The target is a transporter-associated domain-containing protein from Vibrio.

Target sequence: MRVDIAGRLLGDFFLEAKVAIADIGLYYGLDISDYPENMTLEMLVYQQVGDQPEQGDSFYWQGLTWVVARVRDWRVQLVGLKLPMN

Starting antibody Fv, each chain numbered sequentially: VH: EVQLVQSGAEVKKPGASVKVSCKASGYSITHSEAHWVRQAPGQGLEWIGGILPGFSVTKYRQKFQGRVTMTADTSTSTVYMELSSLRSEDTAVYYCARELIIKKRHGGVKMLDVWGQGTLVTVSS VL: DVQVTQSPSSLSASVGDRVTITCRSSQSLIDEAGINFLSWYLHKPGKAPQLLIYEASTRESGVPDRFSGSGSGTDFTLTISSLQPEDFATYYCMQTLKYPYTFGQGTKVEIK

A model of the two together, with the target as the first chain:
């Protein structure tokens, strides 16, 4: 994973969009009890920002800020996670 | 130009199943949620569930869990809802609808902007 | 589940009347970004429901100016400033903040 100044503006950590939210839920304290076990970050992005996500699109979810970090061929490939500054 | 066209009316006996189709045109269904809503005679609108077609990810209202299955065929731009173990109280007009998300600075607001014409399902003995 | 309750359940009005319909949610419909996840629909027998208002107050394209929405959080209002013959219908609010999505029970607007 390459991180530069533009990448840091898009997140403190970067996750492949194909990762299931259940697999990262323990890591980030996510409550995924109301979500399908096979739901990925990519699916979450489409549910949060719609069918035409662009790099830099962001949303609040589960008390965290999530950012679309890379889109290729109309597919979200990478999602950035921004941690609270405090 | 965005349209949703549903399959025709159905008459079923209690205990049977029904599968309603909803063919979309004017947009790609793959990353847009499709939702199903019904209205029984003398009743209001009731949300049944939704599907994100490209991933076959579904969410159902709990009262329908175990009896409803939503599927999609992206190659034909069609979504489906199948309701099993039909009862007389399932008599209703069933609508499909597209969820539109309008992006905001963070996230986006959701609404059902385009609806199919409705499919009457009658369950009678 | 988020409960959404409309008032009144029905009303009678004449062409030209101002009509006000309220919608109350059991939980706030504002997300962390300050966006209200409430929309209003019009439904006539034999027709598909029609989106009127989204984001509490934003009119859908093609919806006449006489329709307006207001409110935030838990209390919302749909106003028809001068009722027209084509406005006799049942009106629904719907929340889309949380699954399951829920509709109000409807308000039937009838000719007096």
């Amino acid at each position: 994973m390459r991180v530069d100044i533009a990448g840091r503006l898009l997140g403190d950590f970067f996750l492949e969009a194909k990762v299931a939210i259940a697999d990262i839920g323990l890591y980030y304290g996510l409550d995924i009890s109301d979500y399908p076990e096979n739901m990925t970050l990519e699916m979450l992005v489409y549910q949060q920002v719609g069918d035409q996500p662009e790099q830099g699109d962001s949303f609040y979810w589960q008390g965290l800020t999530w950012v679309v970090a890379r889109v290729r061929d109309w597919r979200v490939q990478l999602v950035g996670l921004k941690l609270p500054m405090n | 130009e965005v349209q949703l066209v549903q399959s025709g009316a159905e008459v079923k006996k209690p205990g049977a199943s029904v599968k309603v189709s909803c063919k979309a045109s004017g947009y790609s269904i793959t990353h847009s949620e499709a939702h199903w809503v019904r209205q029984a005679p003398g009743q209001g609108l009731e949300w049944i569930g939704g599907i994100l077609p490209g991933f076959s990810v579904t969410k159902y209202r709990q009262k329908f869990q175990g009896r409803v299955t939503m599927t999609a065929d992206t190659s034909t731009s069609t979504v489906y809802m199948e309701l099993s173990s039909l009862r007389s109280e399932d008599t209703a007009v069933y609508y499909c609808a597209r969820e539109l998300i309008i992006k905001k600075r963070h996230g986006g607001v959701k609404m059902l902007d385009v609806w199919g014409q409705g499919t009457l399902v009658t369950v009678s003995s | 589940d988020v409960q959404v309750t409309q008032s009144p359940s029905s009303l009678s009005a004449s062409v030209g009347d101002r009509v006000t319909i309220t919608c109350r949610s059991s939980q706030s419909l504002i997300d962390e970004a300050g966006i209200n996840f409430l929309s209003w629909y019009l439904h006539k027998p034999g027709k598909a429901p029609q989106l009127l208002i989204y984001e509490a107050s934003t009119r859908e394209s093609g919806v006449p100016d006489r329709f307006s929405g207001s409110g935030s959080g838990t209390d919302f209002t749909l106003t028809i400033s001068s009722l027209q013959p084509e406005d006799f219908a049942t009106y629904y609010c719907m929340q889309t903040l949380k699954y399951p999505y829920t509709f109000g029970q409807g308000t039937k607007v009838e000719i007096k």

Every structure and binding outcome here is a computed prediction, not a measurement.

With heavy-chain Arg105 to Ile and Lys110 to Leu, plus light-chain Glu32 to Arg, predicted affinity falls sharply from that of the starting design. No reliable complex emerges. Originally, Lys110 hydrogen-bonds to the backbone of target Gln47, Glu32 rests against target Tyr60, and Arg105 grazes target Ser58. A leucine side chain cannot donate that hydrogen bond, but any of the mutations could be responsible.

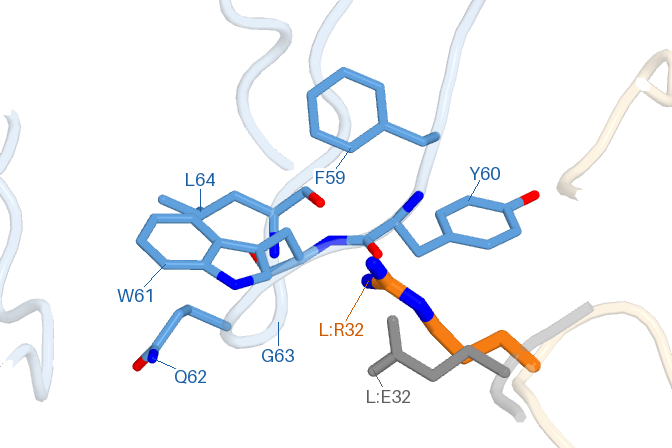
Light-chain Glu32 to Arg near target Tyr60 and Trp61, with the old side chain gray, the new one orange and target residues blue. Throughout, dashed lines are the polar contacts of just the one model drawn; the text counts only contacts that most of the models share.

Checked in silico, heavy-chain Glu33 to Asn, Phe55 to Leu and Ile101 to Asn together look like a large downgrade. The candidate has no dependable binding mode. Glu33 normally hydrogen-bonds to target Gln47, Phe55 covers target Glu42, Met43 and Tyr46, and Ile101 lies along target Gln47 through Gly50. Smaller or more polar replacements plausibly fit this largely helical surface less well.

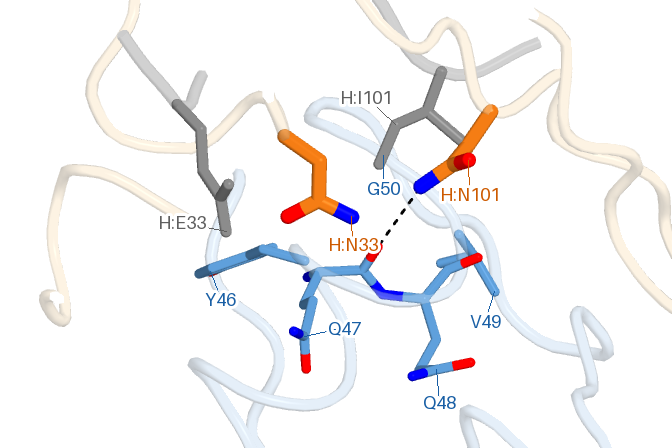
Heavy-chain Ile101 to Asn and Glu33 to Asn beside target Tyr46 through Gly50.

Predicted affinity for heavy-chain Ser28 to Asn is severely compromised. Ser28 only brushes target Asp51, yet the mutant cannot be placed with confidence. So slight a contact does not explain the loss.

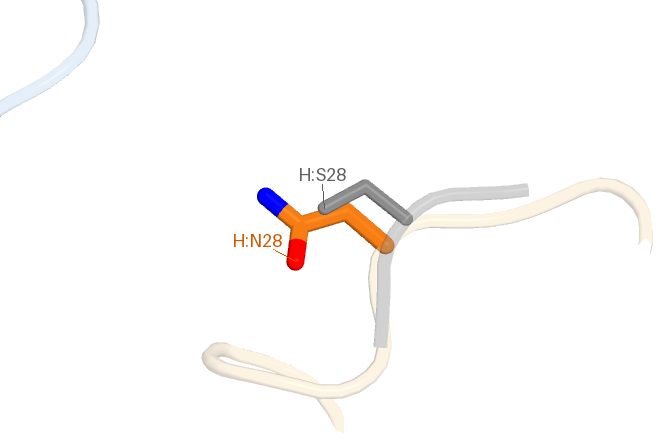
Heavy-chain Ser28 to Asn, with no target residue close enough to draw.

The computed verdict on heavy-chain Ser28 to Asn and Val57 to Leu, with light-chain Asn36 to Glu, is improved binding. In CDR-H2, Val57 touches only target Met43, whereas the longer leucine also reaches target Pro36 and Met39. Asn28 still only brushes target Asp51, light-chain position 36 has no persistent contact either way, and heavy-chain Lys103 loses its packing against target Val49. Wider hydrophobic coverage is an attractive explanation, although the leucine is never tested alone. All three mutations carry forward in the best design so far.

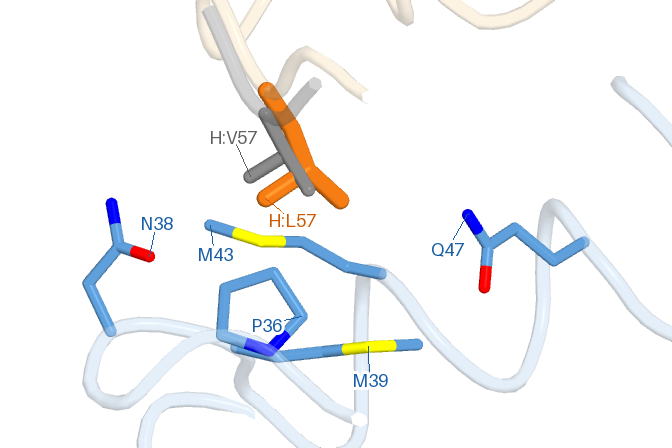
Heavy-chain Val57 to Leu beside target Pro36, Met39 and Met43.

With heavy-chain Leu52 to Arg, Phe55 to Trp and Ile101 to Leu, modeled affinity falls. Arg52 gives up leucine's contact with target Met43, Trp55 trades target Glu42 for Gln47, and Leu101 no longer packs against that glutamine. The hydrogen bonds from heavy-chain Ser32 to target Asp51 and heavy-chain Glu33 to target Gln47 also disappear. New bonds, from heavy-chain His31 to target Asp51 and between the backbones of heavy-chain Arg105 and target Ser58, apparently do not compensate.

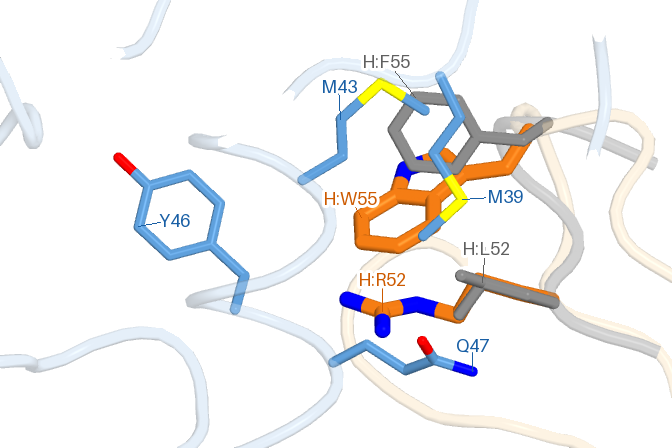
Heavy-chain Phe55 to Trp and Leu52 to Arg near target Met43, Tyr46 and Gln47.

In silico, heavy-chain His106 to Phe looks like a major step down. This CDR-H3 histidine packs against target Tyr60 and hydrogen-bonds to both it and target Ser58. Phenylalanine keeps an aromatic ring but lacks the nitrogens for those bonds, which may be why no convincing complex forms.

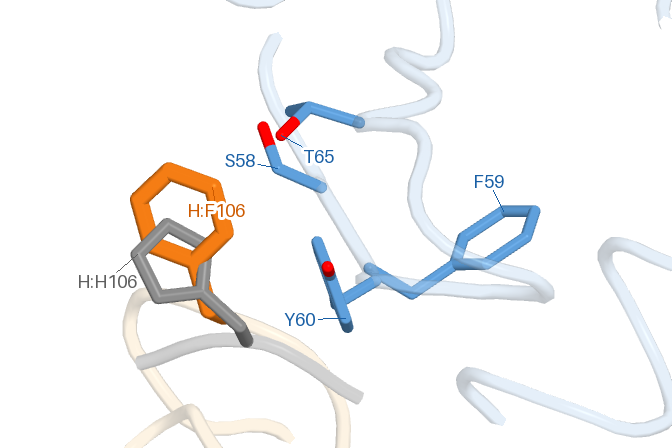
Heavy-chain His106 to Phe beside target Ser58 and Tyr60.

For heavy-chain Ile101 to Arg and Lys103 to Glu, with light-chain Tyr99 to Thr, expected affinity is badly compromised. Lys103 forms a salt bridge with target Asp57 and a hydrogen bond to the backbone of target Gln52, so glutamate would probably be repelled. Arginine also brings charge into the packing site of Ile101, while Tyr99 has only a glancing contact with target Gln47 to lose. The new arrangement is too uncertain to inspect.

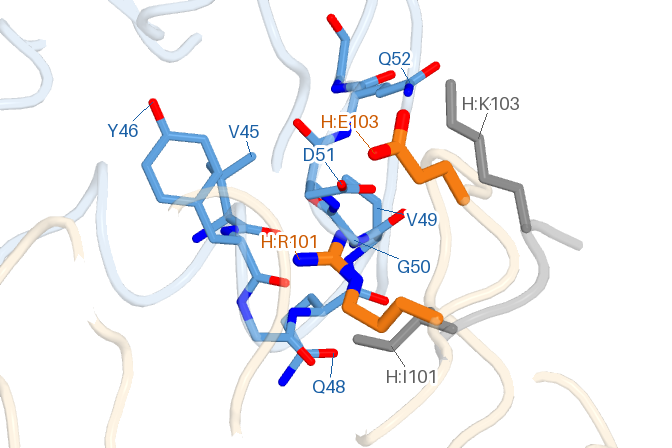
Heavy-chain Ile101 to Arg and Lys103 to Glu along target Val45 through Pro53.

The prediction for heavy-chain Ile101 to Val, with light-chain Glu36 back to Asn and Tyr99 to Gln, is greatly reduced binding. No trustworthy complex results. Neither light-chain residue has much contact with the target, so suspicion falls on shortening Ile101 against target Gln47 through Gly50, though this candidate cannot separate the effects.

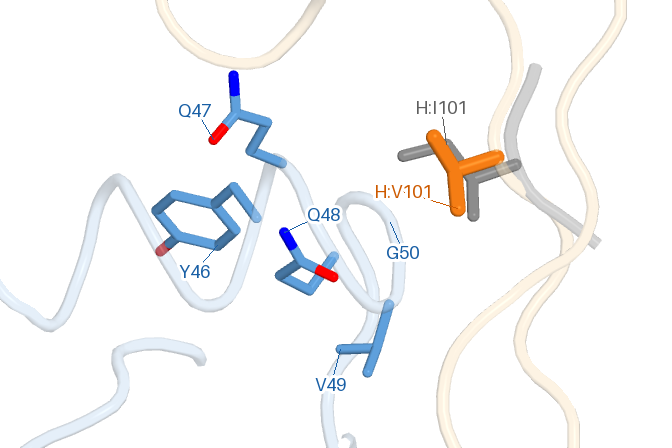
Heavy-chain Ile101 to Val beside target Tyr46 through Gly50.

With heavy-chain Ser32 to Ala, predicted affinity drops steeply. Alanine removes the hydroxyl that hydrogen-bonds to target Asp51, and the antibody no longer settles into a clear position. This exposed loop aspartate seems to need a polar partner in CDR-H1.

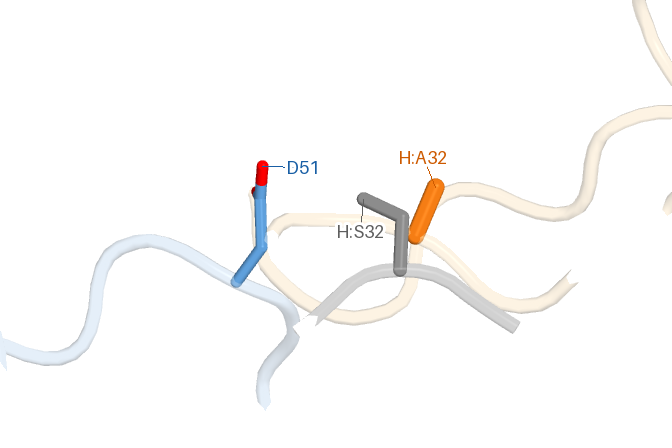
Heavy-chain Ser32 to Ala beside target Asp51.

When modeled, heavy-chain Phe55 to Met looks like a substantial downgrade. Methionine keeps target Met43 but leaves target Glu42 and Tyr46 for Asn38 and Met39. Heavy-chain Leu57 loses target Met43, and heavy-chain Ser32 and His106 lose their hydrogen bonds to target Asp51 and Tyr60, respectively, although heavy-chain Lys103 regains target Val49. A flexible chain apparently cannot seat the antibody on the helix as the flat ring does.

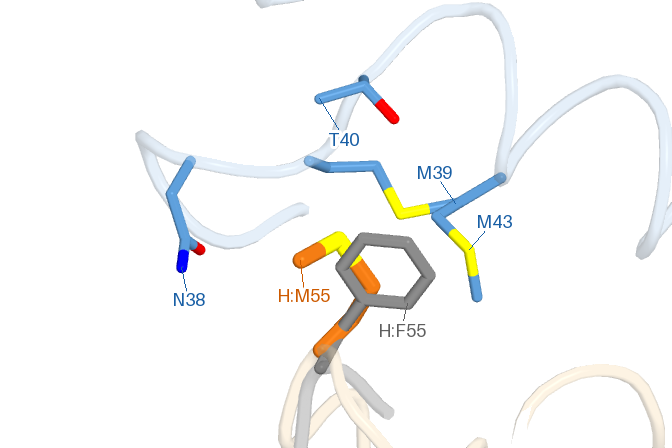
Heavy-chain Phe55 to Met near target Asn38, Met39 and Met43.

Computed affinity for heavy-chain Ile101 to Val alone is heavily compromised. The candidate yields no reliable complex, so this mutation suffices for a large loss without its earlier light-chain companions. Valine is just one carbon smaller, which suggests that the fit against target Gln47 through Gly50 depends on isoleucine's full reach.

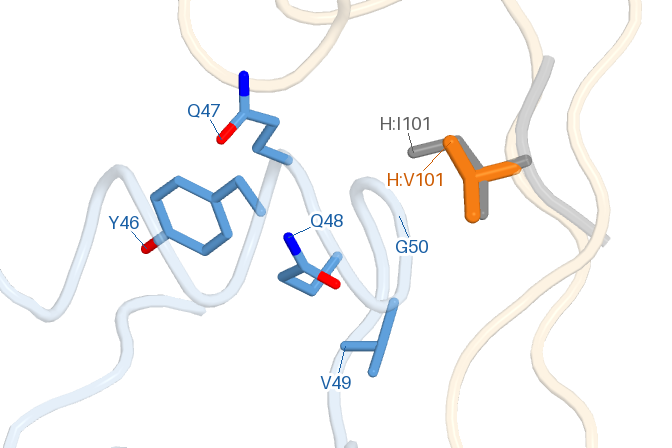
Heavy-chain Ile101 to Val near target Gln47, Gln48, Val49 and Gly50.

The modeled verdict on heavy-chain Lys103 to Arg is much weaker binding. The positive charge survives, but a well-defined complex does not. Lysine's compact ammonium group engages both target Asp57 and the backbone of target Gln52, a geometry that the broader guanidinium may be unable to reproduce.

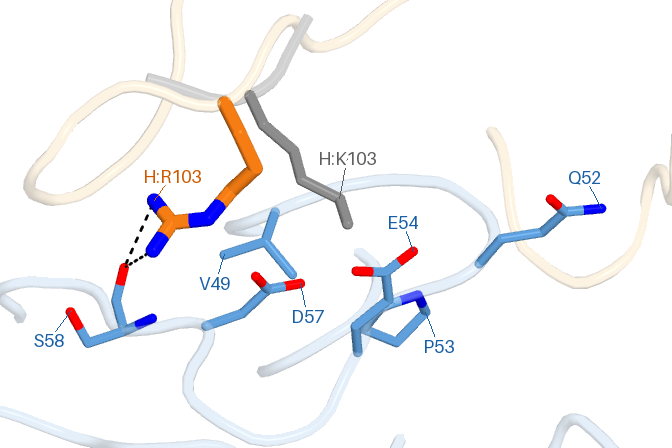
Heavy-chain Lys103 to Arg among target Gln52, Glu54 and Asp57.

With heavy-chain Phe55 to Trp alone, expected affinity falls a long way. The larger ring may fit poorly where phenylalanine meets target Glu42, Met43 and Tyr46, although no dependable structure shows this. Tryptophan does find a place in the earlier triple mutant, which suffers less, so its cost appears to depend on its neighbors.

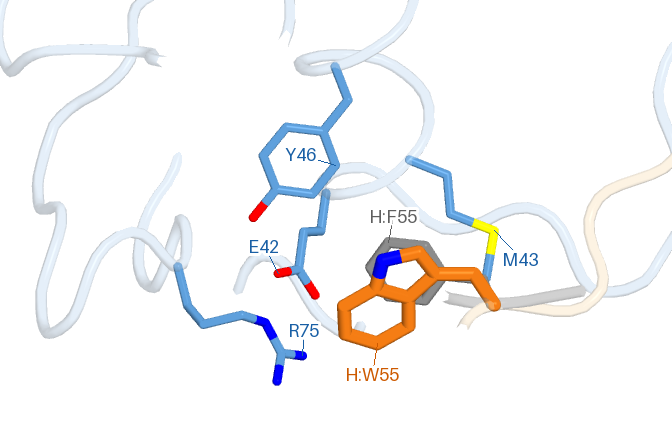
Heavy-chain Phe55 to Trp near target Glu42, Met43, Tyr46 and Arg75.

Checked computationally, heavy-chain Thr30 to Pro looks like an upgrade. Neither residue makes lasting contact with the target, but nearby heavy-chain Asn28 now packs against target Asp51. Proline restricts the backbone and may hold CDR-H1 in a favorable shape. The mutation joins the best design so far.

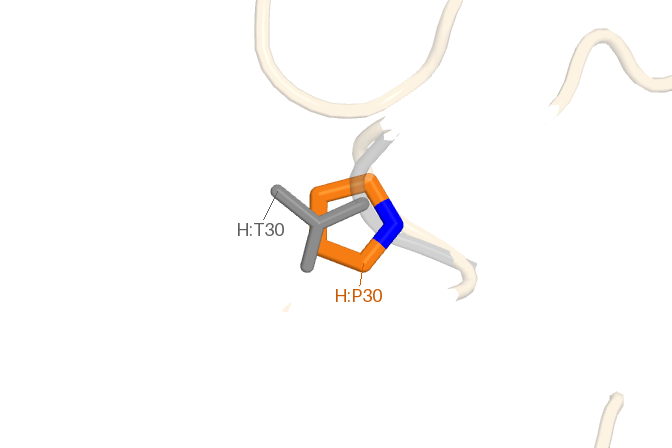
Heavy-chain Thr30 to Pro, with no target residue near enough to show.

Predicted affinity for heavy-chain Leu52 to Ile and His106 to Asn, with light-chain Tyr99 to Trp, is strongly compromised. Ile52 scarcely reaches target Met43. Asn106 still bonds to target Ser58 and touches target Tyr60, but loses the hydrogen bond to that tyrosine. Heavy-chain Glu33 also loses its bond to target Gln47, and heavy-chain Lys103 a salt bridge with target Glu54. Gains elsewhere, including Trp99 against target Pro36, seem a poor exchange for these interactions.

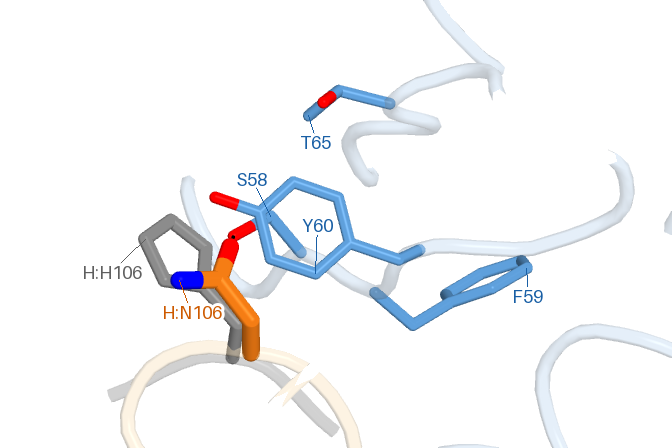
Heavy-chain His106 to Asn beside target Ser58 and Tyr60.

The computed verdict on heavy-chain Phe55 to Arg and Ile101 to Ser is sharply reduced binding. Both hydrophobic side chains, which lie along the target between Glu42 and Gly50, give way to charged or small polar ones. No credible complex remains, consistent with the sensitivity of each position to gentler mutations.

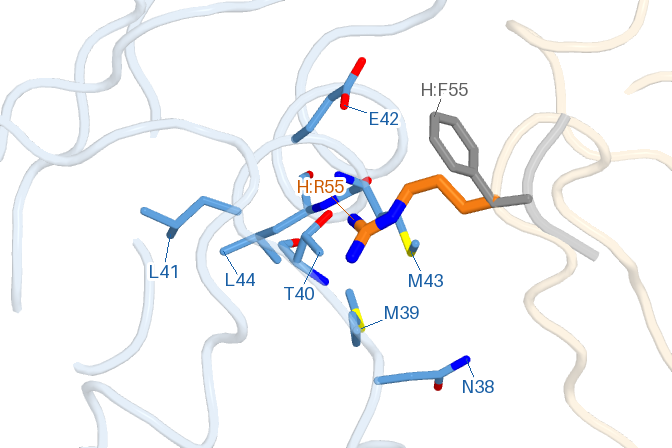
Heavy-chain Phe55 to Arg near target Asn38 through Leu44.

With heavy-chain Ser32 to Lys and light-chain Tyr99 to Lys, predicted affinity rises. Lys32 replaces serine's hydrogen bond to target Asp51 with a salt bridge and packing, while heavy-chain Asn28 stops packing there. Lys99, like the tyrosine, only skims target Gln47. The new charge pair is the likelier cause and agrees with the alanine result at position 32, but neither mutation is tested alone. Both are kept.

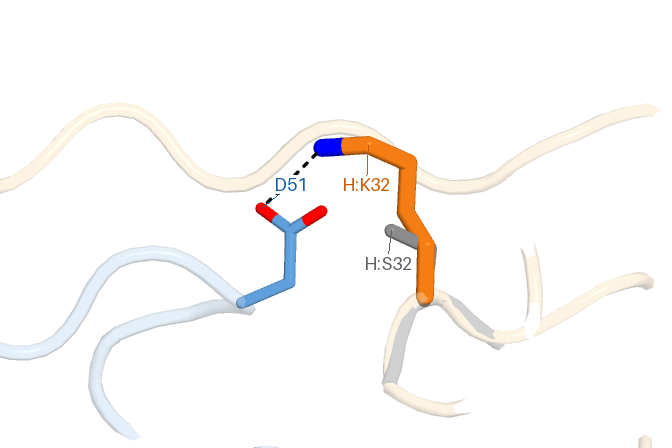
Heavy-chain Ser32 to Lys beside target Asp51.

This candidate is the best overall, with a confidently modeled interface and far better predicted binding than the start. It carries heavy-chain Ser28 to Asn, Thr30 to Pro, Ser32 to Lys and Val57 to Leu, and light-chain Asn36 to Glu and Tyr99 to Lys.

Final sequence: VH: EVQLVQSGAEVKKPGASVKVSCKASGYNIPHKEAHWVRQAPGQGLEWIGGILPGFSLTKYRQKFQGRVTMTADTSTSTVYMELSSLRSEDTAVYYCARELIIKKRHGGVKMLDVWGQGTLVTVSS VL: DVQVTQSPSSLSASVGDRVTITCRSSQSLIDEAGIEFLSWYLHKPGKAPQLLIYEASTRESGVPDRFSGSGSGTDFTLTISSLQPEDFATYYCMQTLKKPYTFGQGTKVEIK

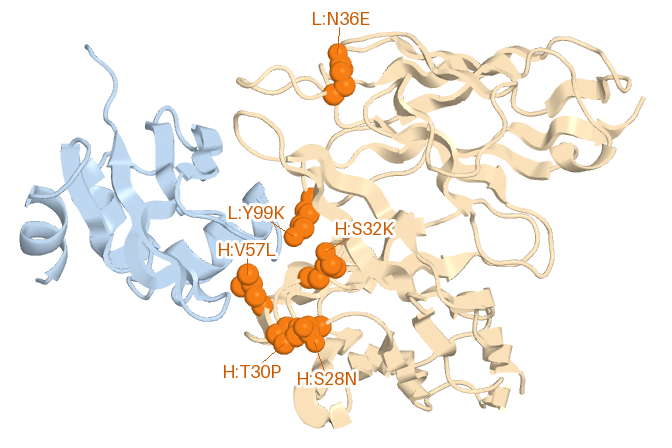
The final complex, with the target pale blue, the binder pale orange and side chains that differ from the start as orange spheres.

The predictions favor closely fitted hydrophobic side chains on and beside the target's helix: heavy-chain Leu52, Phe55 and Leu57 around target Met43, and heavy-chain Ile101 along target Gln47 through Gly50. For the acidic residues they favor lysine, with heavy-chain Lys32 facing target Asp51 and heavy-chain Lys103 facing target Glu54 and Asp57. Heavy-chain His106 suits target Ser58 and Tyr60 by combining a ring with hydrogen bonding, and heavy-chain Pro30 appears to help indirectly.

The favored design also preserves the hydrogen bonds from heavy-chain Glu33 and Lys110 to target Gln47, and the backbone pairing of heavy-chain Gly107 and Gly108 with target Ser58 and Gln48. The predictions disfavor removing polar partners, putting charge into the hydrophobic contacts, and even conservative substitutions at heavy-chain Phe55, Ile101 and Lys103, where shape seems to matter as much as chemical class.